Designing a nanobody against a nuclear transport factor 2-like protein

The target is nuclear transport factor 2-like from Comatulida, possibly a single domain of it: MTAANPDPSQLLAQQFTGYFYEKFQSNREQLAPLFEETSTMTFEGACFKGREQIMAKLMSLPMNMQRILSTADCQALDNTFFIVFIVGQVKSDDDHPHGFAETFLLKNVNGQISIMNSFFRLILHNV

The starting nanobody, numbered sequentially rather than by an antibody scheme: EVQLVESGGGLVQAGGSLGLSCSASGLKSLLLEMGWYRQAPGKQREFVARIFIFGQTAYADTVKGRFTISRDNAKNTVYLQMNSLKPEDTAVYYCSSIDLDDDEYWGQGTLVTVSS

All structures and binding outcomes here are computational estimates, and none has been measured.

1. Q: In the binder's CDR1, S29 grazes target N79, and L30 rests on target N108 and G111. How does S29->D/L30->P compare with the starting design in predicted affinity?

A: It falls short, and the model cannot place it reliably. Proline may distort the loop while removing leucine's contacts, but the two changes cannot be judged separately.

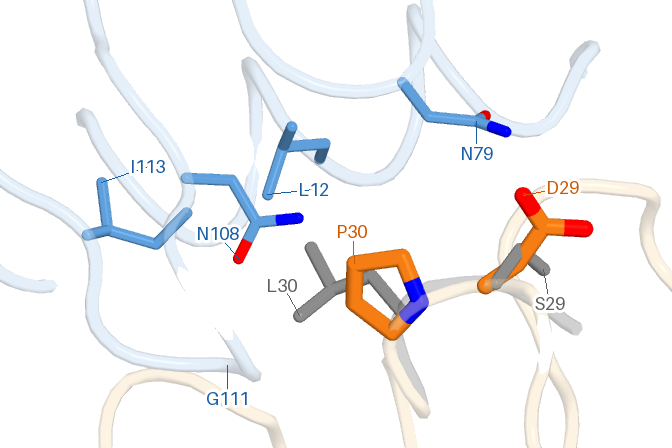
S29->D/L30->P overlaid on the earlier pose, with old side chains gray, new ones orange, and target L12, N79, N108, G111 and I113 blue. In every panel, a dashed line is a polar contact in that particular model; the text goes by what most predictions agree on, which may be fewer bonds.

2. Q: In CDR2, F54 sits among target L12, Q15, F16, Y19 and I113. Does F54->S improve recognition of the target?

A: No, predicted recognition worsens, and no dependable pose emerges. Serine is probably too small and polar for this largely hydrophobic patch.

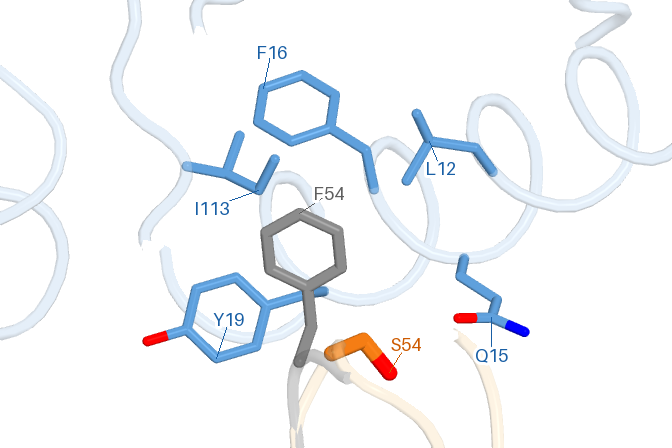
F54->S overlaid on the earlier pose, beside target L12, Q15, F16, Y19 and I113.

3. Q: In CDR3, L100 lies against target P8, L12 and F82. Does L100->N make this a better binder?

A: No, a worse one is predicted, with its placement uncertain. Asparagine is close to leucine in size, so the likely problem is putting an amide among nonpolar neighbours.

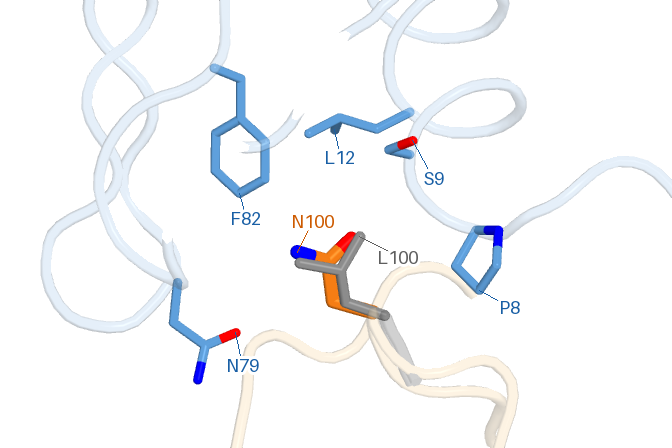
L100->N overlaid on the earlier pose, near target P8, L12 and F82.

4. Q: Q56 in CDR2 hydrogen-bonds to the backbone of target Q15. Is binding impaired by Q56->D?

A: Not at all; predicted binding is enhanced, and D56 enters the running best. The aspartate only brushes target Q15, so the hydrogen bond appears dispensable. The contacts do not explain the gain.

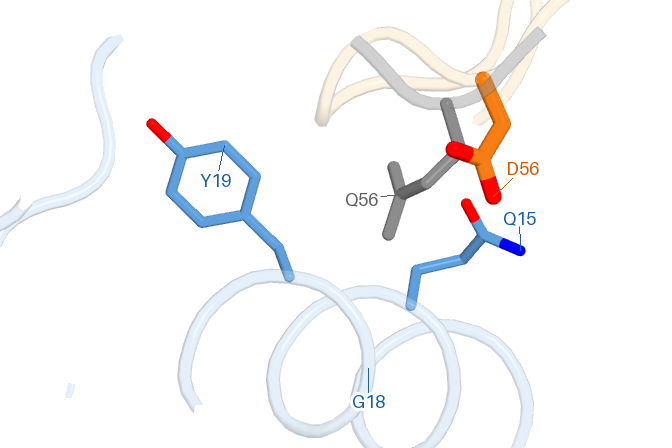
Q56->D with target Q15, G18 and Y19.

5. Q: Binder F54 now contacts target Q15, F16, Y19 and I113. How does F54->D compare with the running best in predicted affinity?

A: It falls far short, with no convincing docked arrangement. Aspartate removes the ring and would probably have to shed water to bury its charge against hydrophobic side chains, a costly exchange.

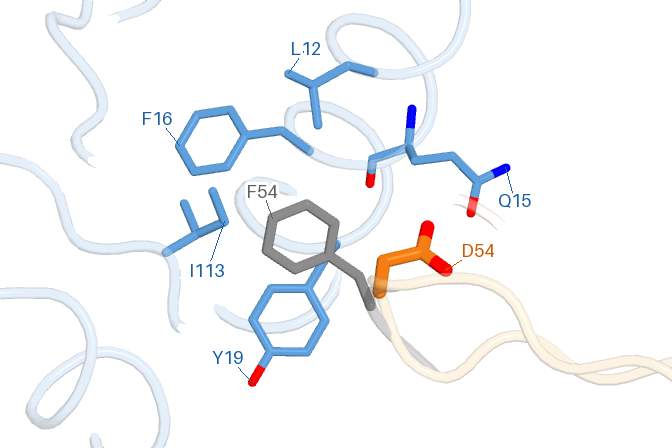
F54->D overlaid on the earlier pose, facing target Q15, F16, Y19 and I113.

6. Q: D101 in CDR3 makes only glancing contact with target P8 and N79. Does D101->S confer improved recognition?

A: No; predicted recognition is essentially unaffected, so D101 stays. Serine makes no consistent contact with the target, which suggests that neither side chain contributes much here.

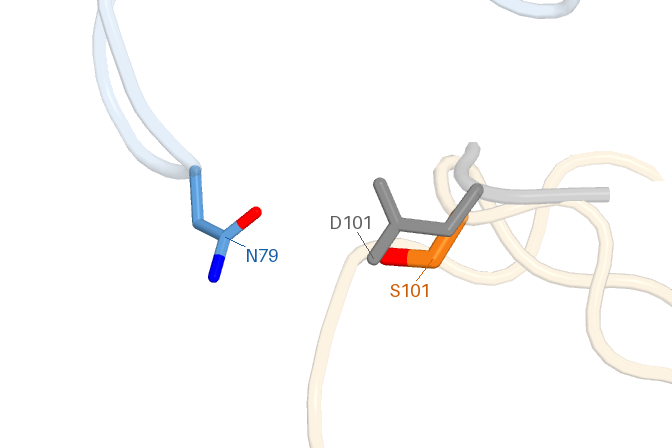
D101->S with target N79.

7. Q: The ring of binder F54 nestles against target Q15, F16, Y19 and I113. Does F54->Y make a better binder?

A: No, the prediction is for a much worse one, without a trustworthy pose. Tyrosine adds only a hydroxyl, so the site may lack either room for that group or a hydrogen-bond partner. Being aromatic is apparently not enough.

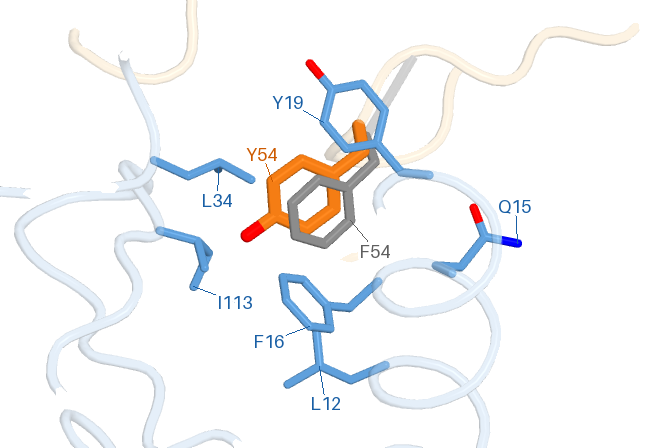
F54->Y overlaid on the earlier pose, among target F16, Y19, L34 and I113.

8. Q: Binder L100 currently touches target P8, S9 and F82. Does L100->F impair binding?

A: No, modelled binding is enhanced, and F100 is carried forward. The ring keeps those contacts and also reaches target L12 and A76, probably filling the space between helix and strands more fully. Elsewhere, the backbone of binder A74 gains a hydrogen bond to target Q112, while binder D102 loses its packing against target P8.

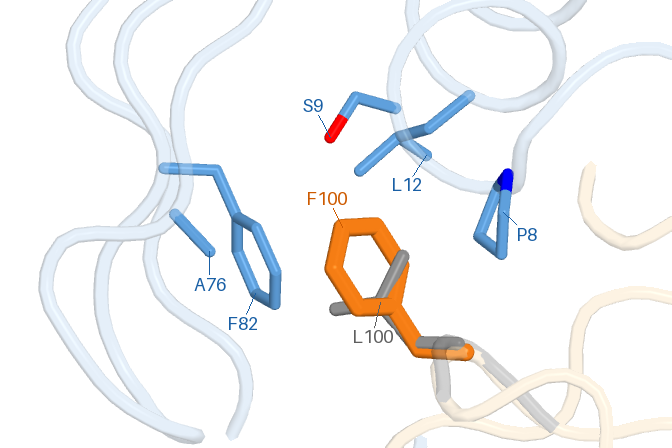
L100->F with target P8, S9, L12, A76 and F82.

9. Q: L32 in CDR1 leans on target P8 and L11. How does the predicted affinity of L32->E compare with that of the running best?

A: It falls far below, and the binder finds no reliable position. A carboxylate is probably a poor match for this nonpolar face of the target helix.

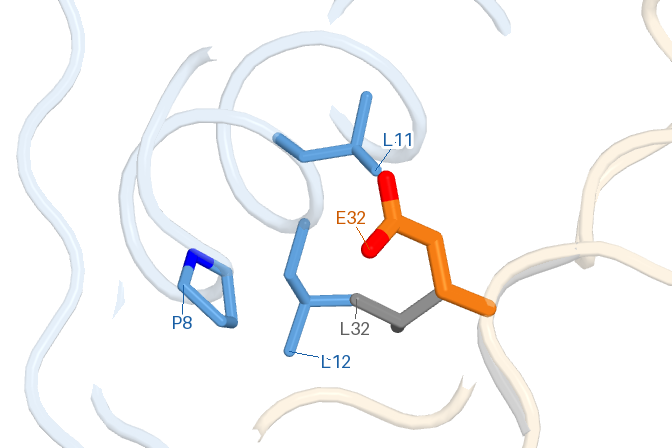
L32->E overlaid on the earlier pose, next to target P8, L11 and L12.

10. Q: With F100 in the binder, F54 still meets target Q15, F16, Y19 and I113. Does F54->D improve recognition in this setting?

A: No, computed recognition again worsens sharply, and the pose is uncertain. Better packing in CDR3 apparently cannot make up for swapping this ring for a charge.

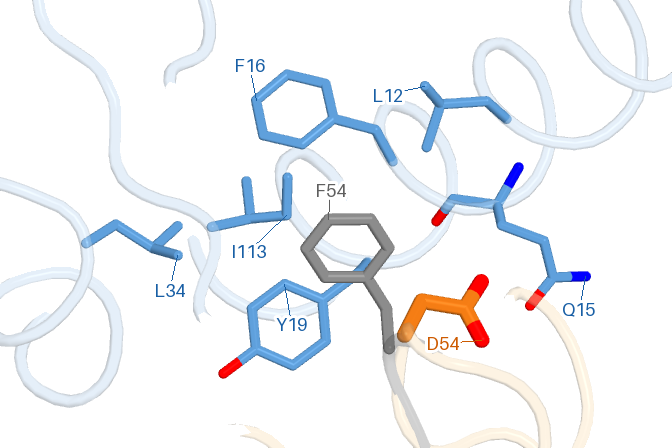
F54->D overlaid on the earlier pose, with target L12, F16, Y19, L34 and I113.

11. Q: K28 in CDR1 hydrogen-bonds through its backbone to target N79, while I98 in CDR3 has no lasting target contact. Does K28->T/I98->Y make this a better binder?

A: Yes, it is predicted to, and both changes are kept. T28 preserves the backbone bond, while Y98 lies against target N5 and L11 and hydrogen-bonds to the backbone of target P6. Binder I53 and D102 also pick up contacts with target I113 and P8, respectively. The tyrosine's reach offers a plausible explanation, but neither change is tested alone.

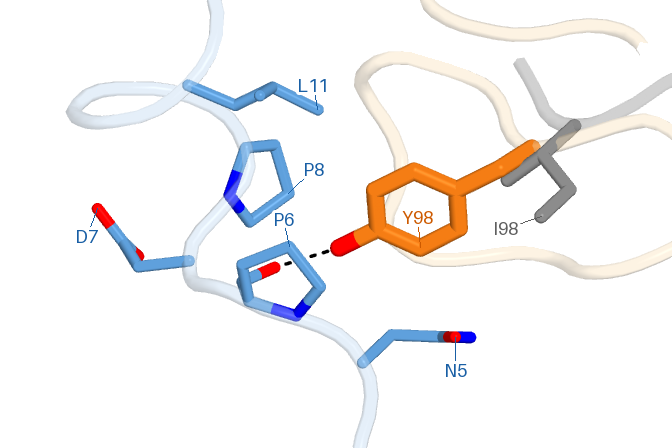
I98->Y with target N5, P6, D7, P8 and L11.

12. Q: F52 in CDR2 covers target L11 and Q15. Is binding impaired by F52->T?

A: Yes, predicted binding is impaired. Threonine retains target Q15 but loses L11. The backbone of binder L32 gains a hydrogen bond to target Q15, and binder E33 and I53 meet target L11 and G111, respectively. These additions seem unable to replace a broad ring lying on the helix.

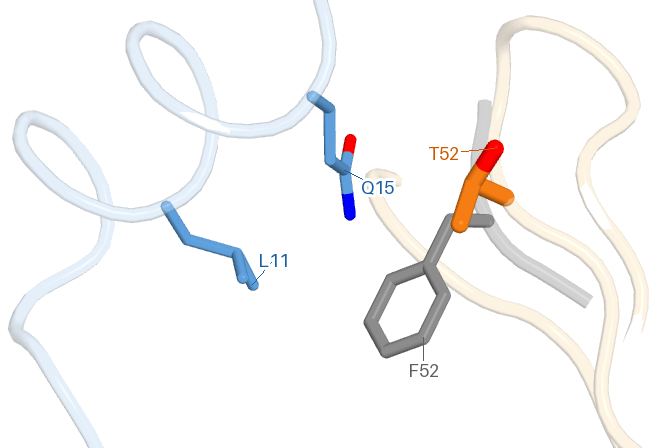
F52->T with target L11 and Q15.

13. Q: Binder L30 now tucks against target L12, F82, N108 and I113. How does L30->N compare with the running best in expected affinity?

A: It falls far short, leaving no well-defined pose. Those neighbours are mostly hydrophobic, so a buried amide would probably give up hydrogen bonds to water with little in return.

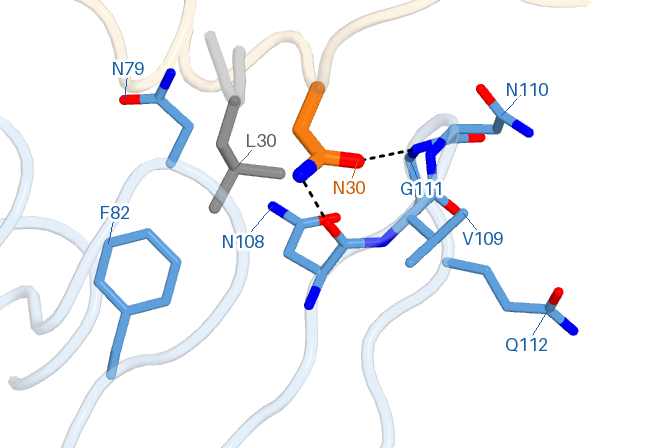
L30->N with target N79, F82, N108 and G111.

14. Q: Binder Y98 engages target N5, P6 and L11, while binder F100 spans target P8, S9, L12, A76 and F82. Does Y98->I/F100->L, restoring both starting residues, improve recognition?

A: No, predicted recognition is far worse. I98 makes no stable contact, L100 reaches only target P8, L12 and F82, and binder I53 loses target I113. The aromatic pair appears important even with T28 retained, though this round cannot divide the loss between them.

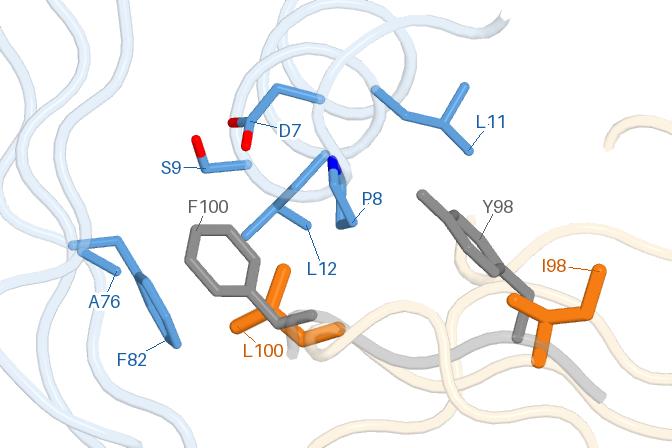
Y98->I/F100->L with target P8, S9, L11, L12, A76 and F82.

15. Q: D102 in CDR3 presses against target P8. Does D102->G make a better binder?

A: Yes, according to the prediction, and G102 joins the running best. Glycine only skims target P8, so added contact does not explain the result. Removing a charge beside the proline, or letting the loop bend more freely, might help.

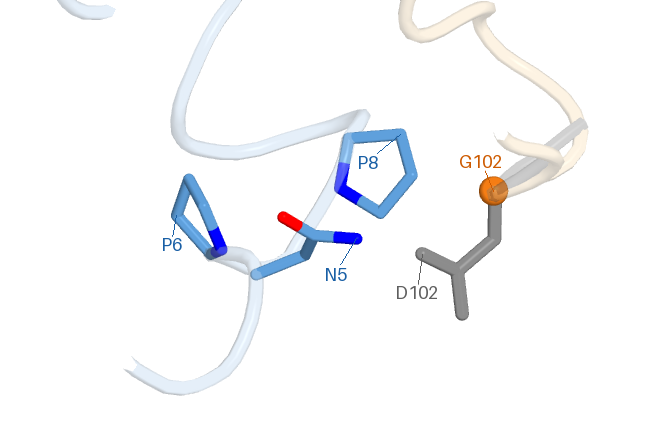
D102->G with target N5, P6 and P8.

16. Q: Binder F100 now contacts target P8, S9, L12, C74, A76 and F82. Is binding impaired by F100->Y?

A: No, predicted binding is preserved at about the same level, and F100 stays. Tyrosine touches the same residues, suggesting that this site accommodates a hydroxyl where the site around binder F54 does not.

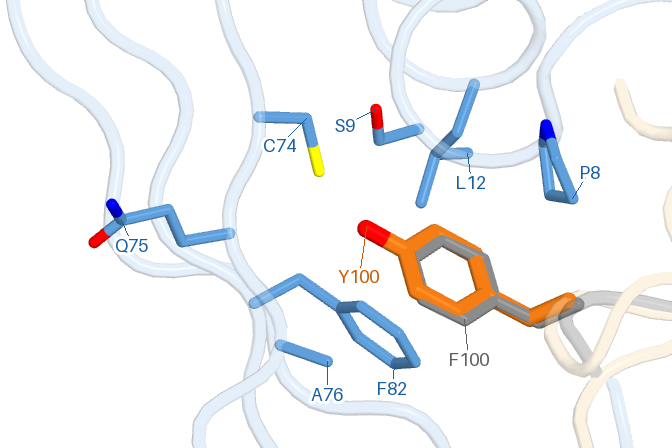
F100->Y with target P8, S9, L12, C74, A76 and F82.

The overall best design carries K28->T/Q56->D/I98->Y/L100->F/D102->G and is predicted to bind far better than the start, with a confidently modelled interface: EVQLVESGGGLVQAGGSLGLSCSASGLTSLLLEMGWYRQAPGKQREFVARIFIFGDTAYADTVKGRFTISRDNAKNTVYLQMNSLKPEDTAVYYCSSYDFDGDEYWGQGTLVTVSS

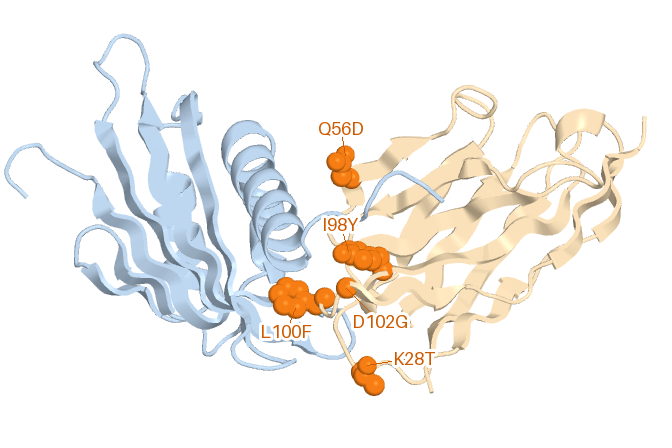
The final complex, with the target pale blue, the binder pale orange, and side chains that differ from the start as orange spheres.

For this target, the predictions favor hydrophobic coverage of the helix running from P8 to Y19 and of the neighbouring strand residues, especially F82 and I113. On the binder, that means leucines at 30 and 32, phenylalanines at 52 and 54, and either phenylalanine or tyrosine at 100. Position 54 looks especially selective, since serine, aspartate and even tyrosine all fare worse.

Around that core, the predictions favor binder Y98, introduced together with T28, along with aspartate at 56 and glycine at 102, although contacts do not account for those last two. In the final model, the binder's framework also touches target M1, G111 and Q112, but no round tests those framework positions.

The predictions argue against small, polar or charged replacements at binder positions 30, 32, 52, 54 and 100, against pairing D29 with P30, and against returning both 98 and 100 to aliphatic side chains.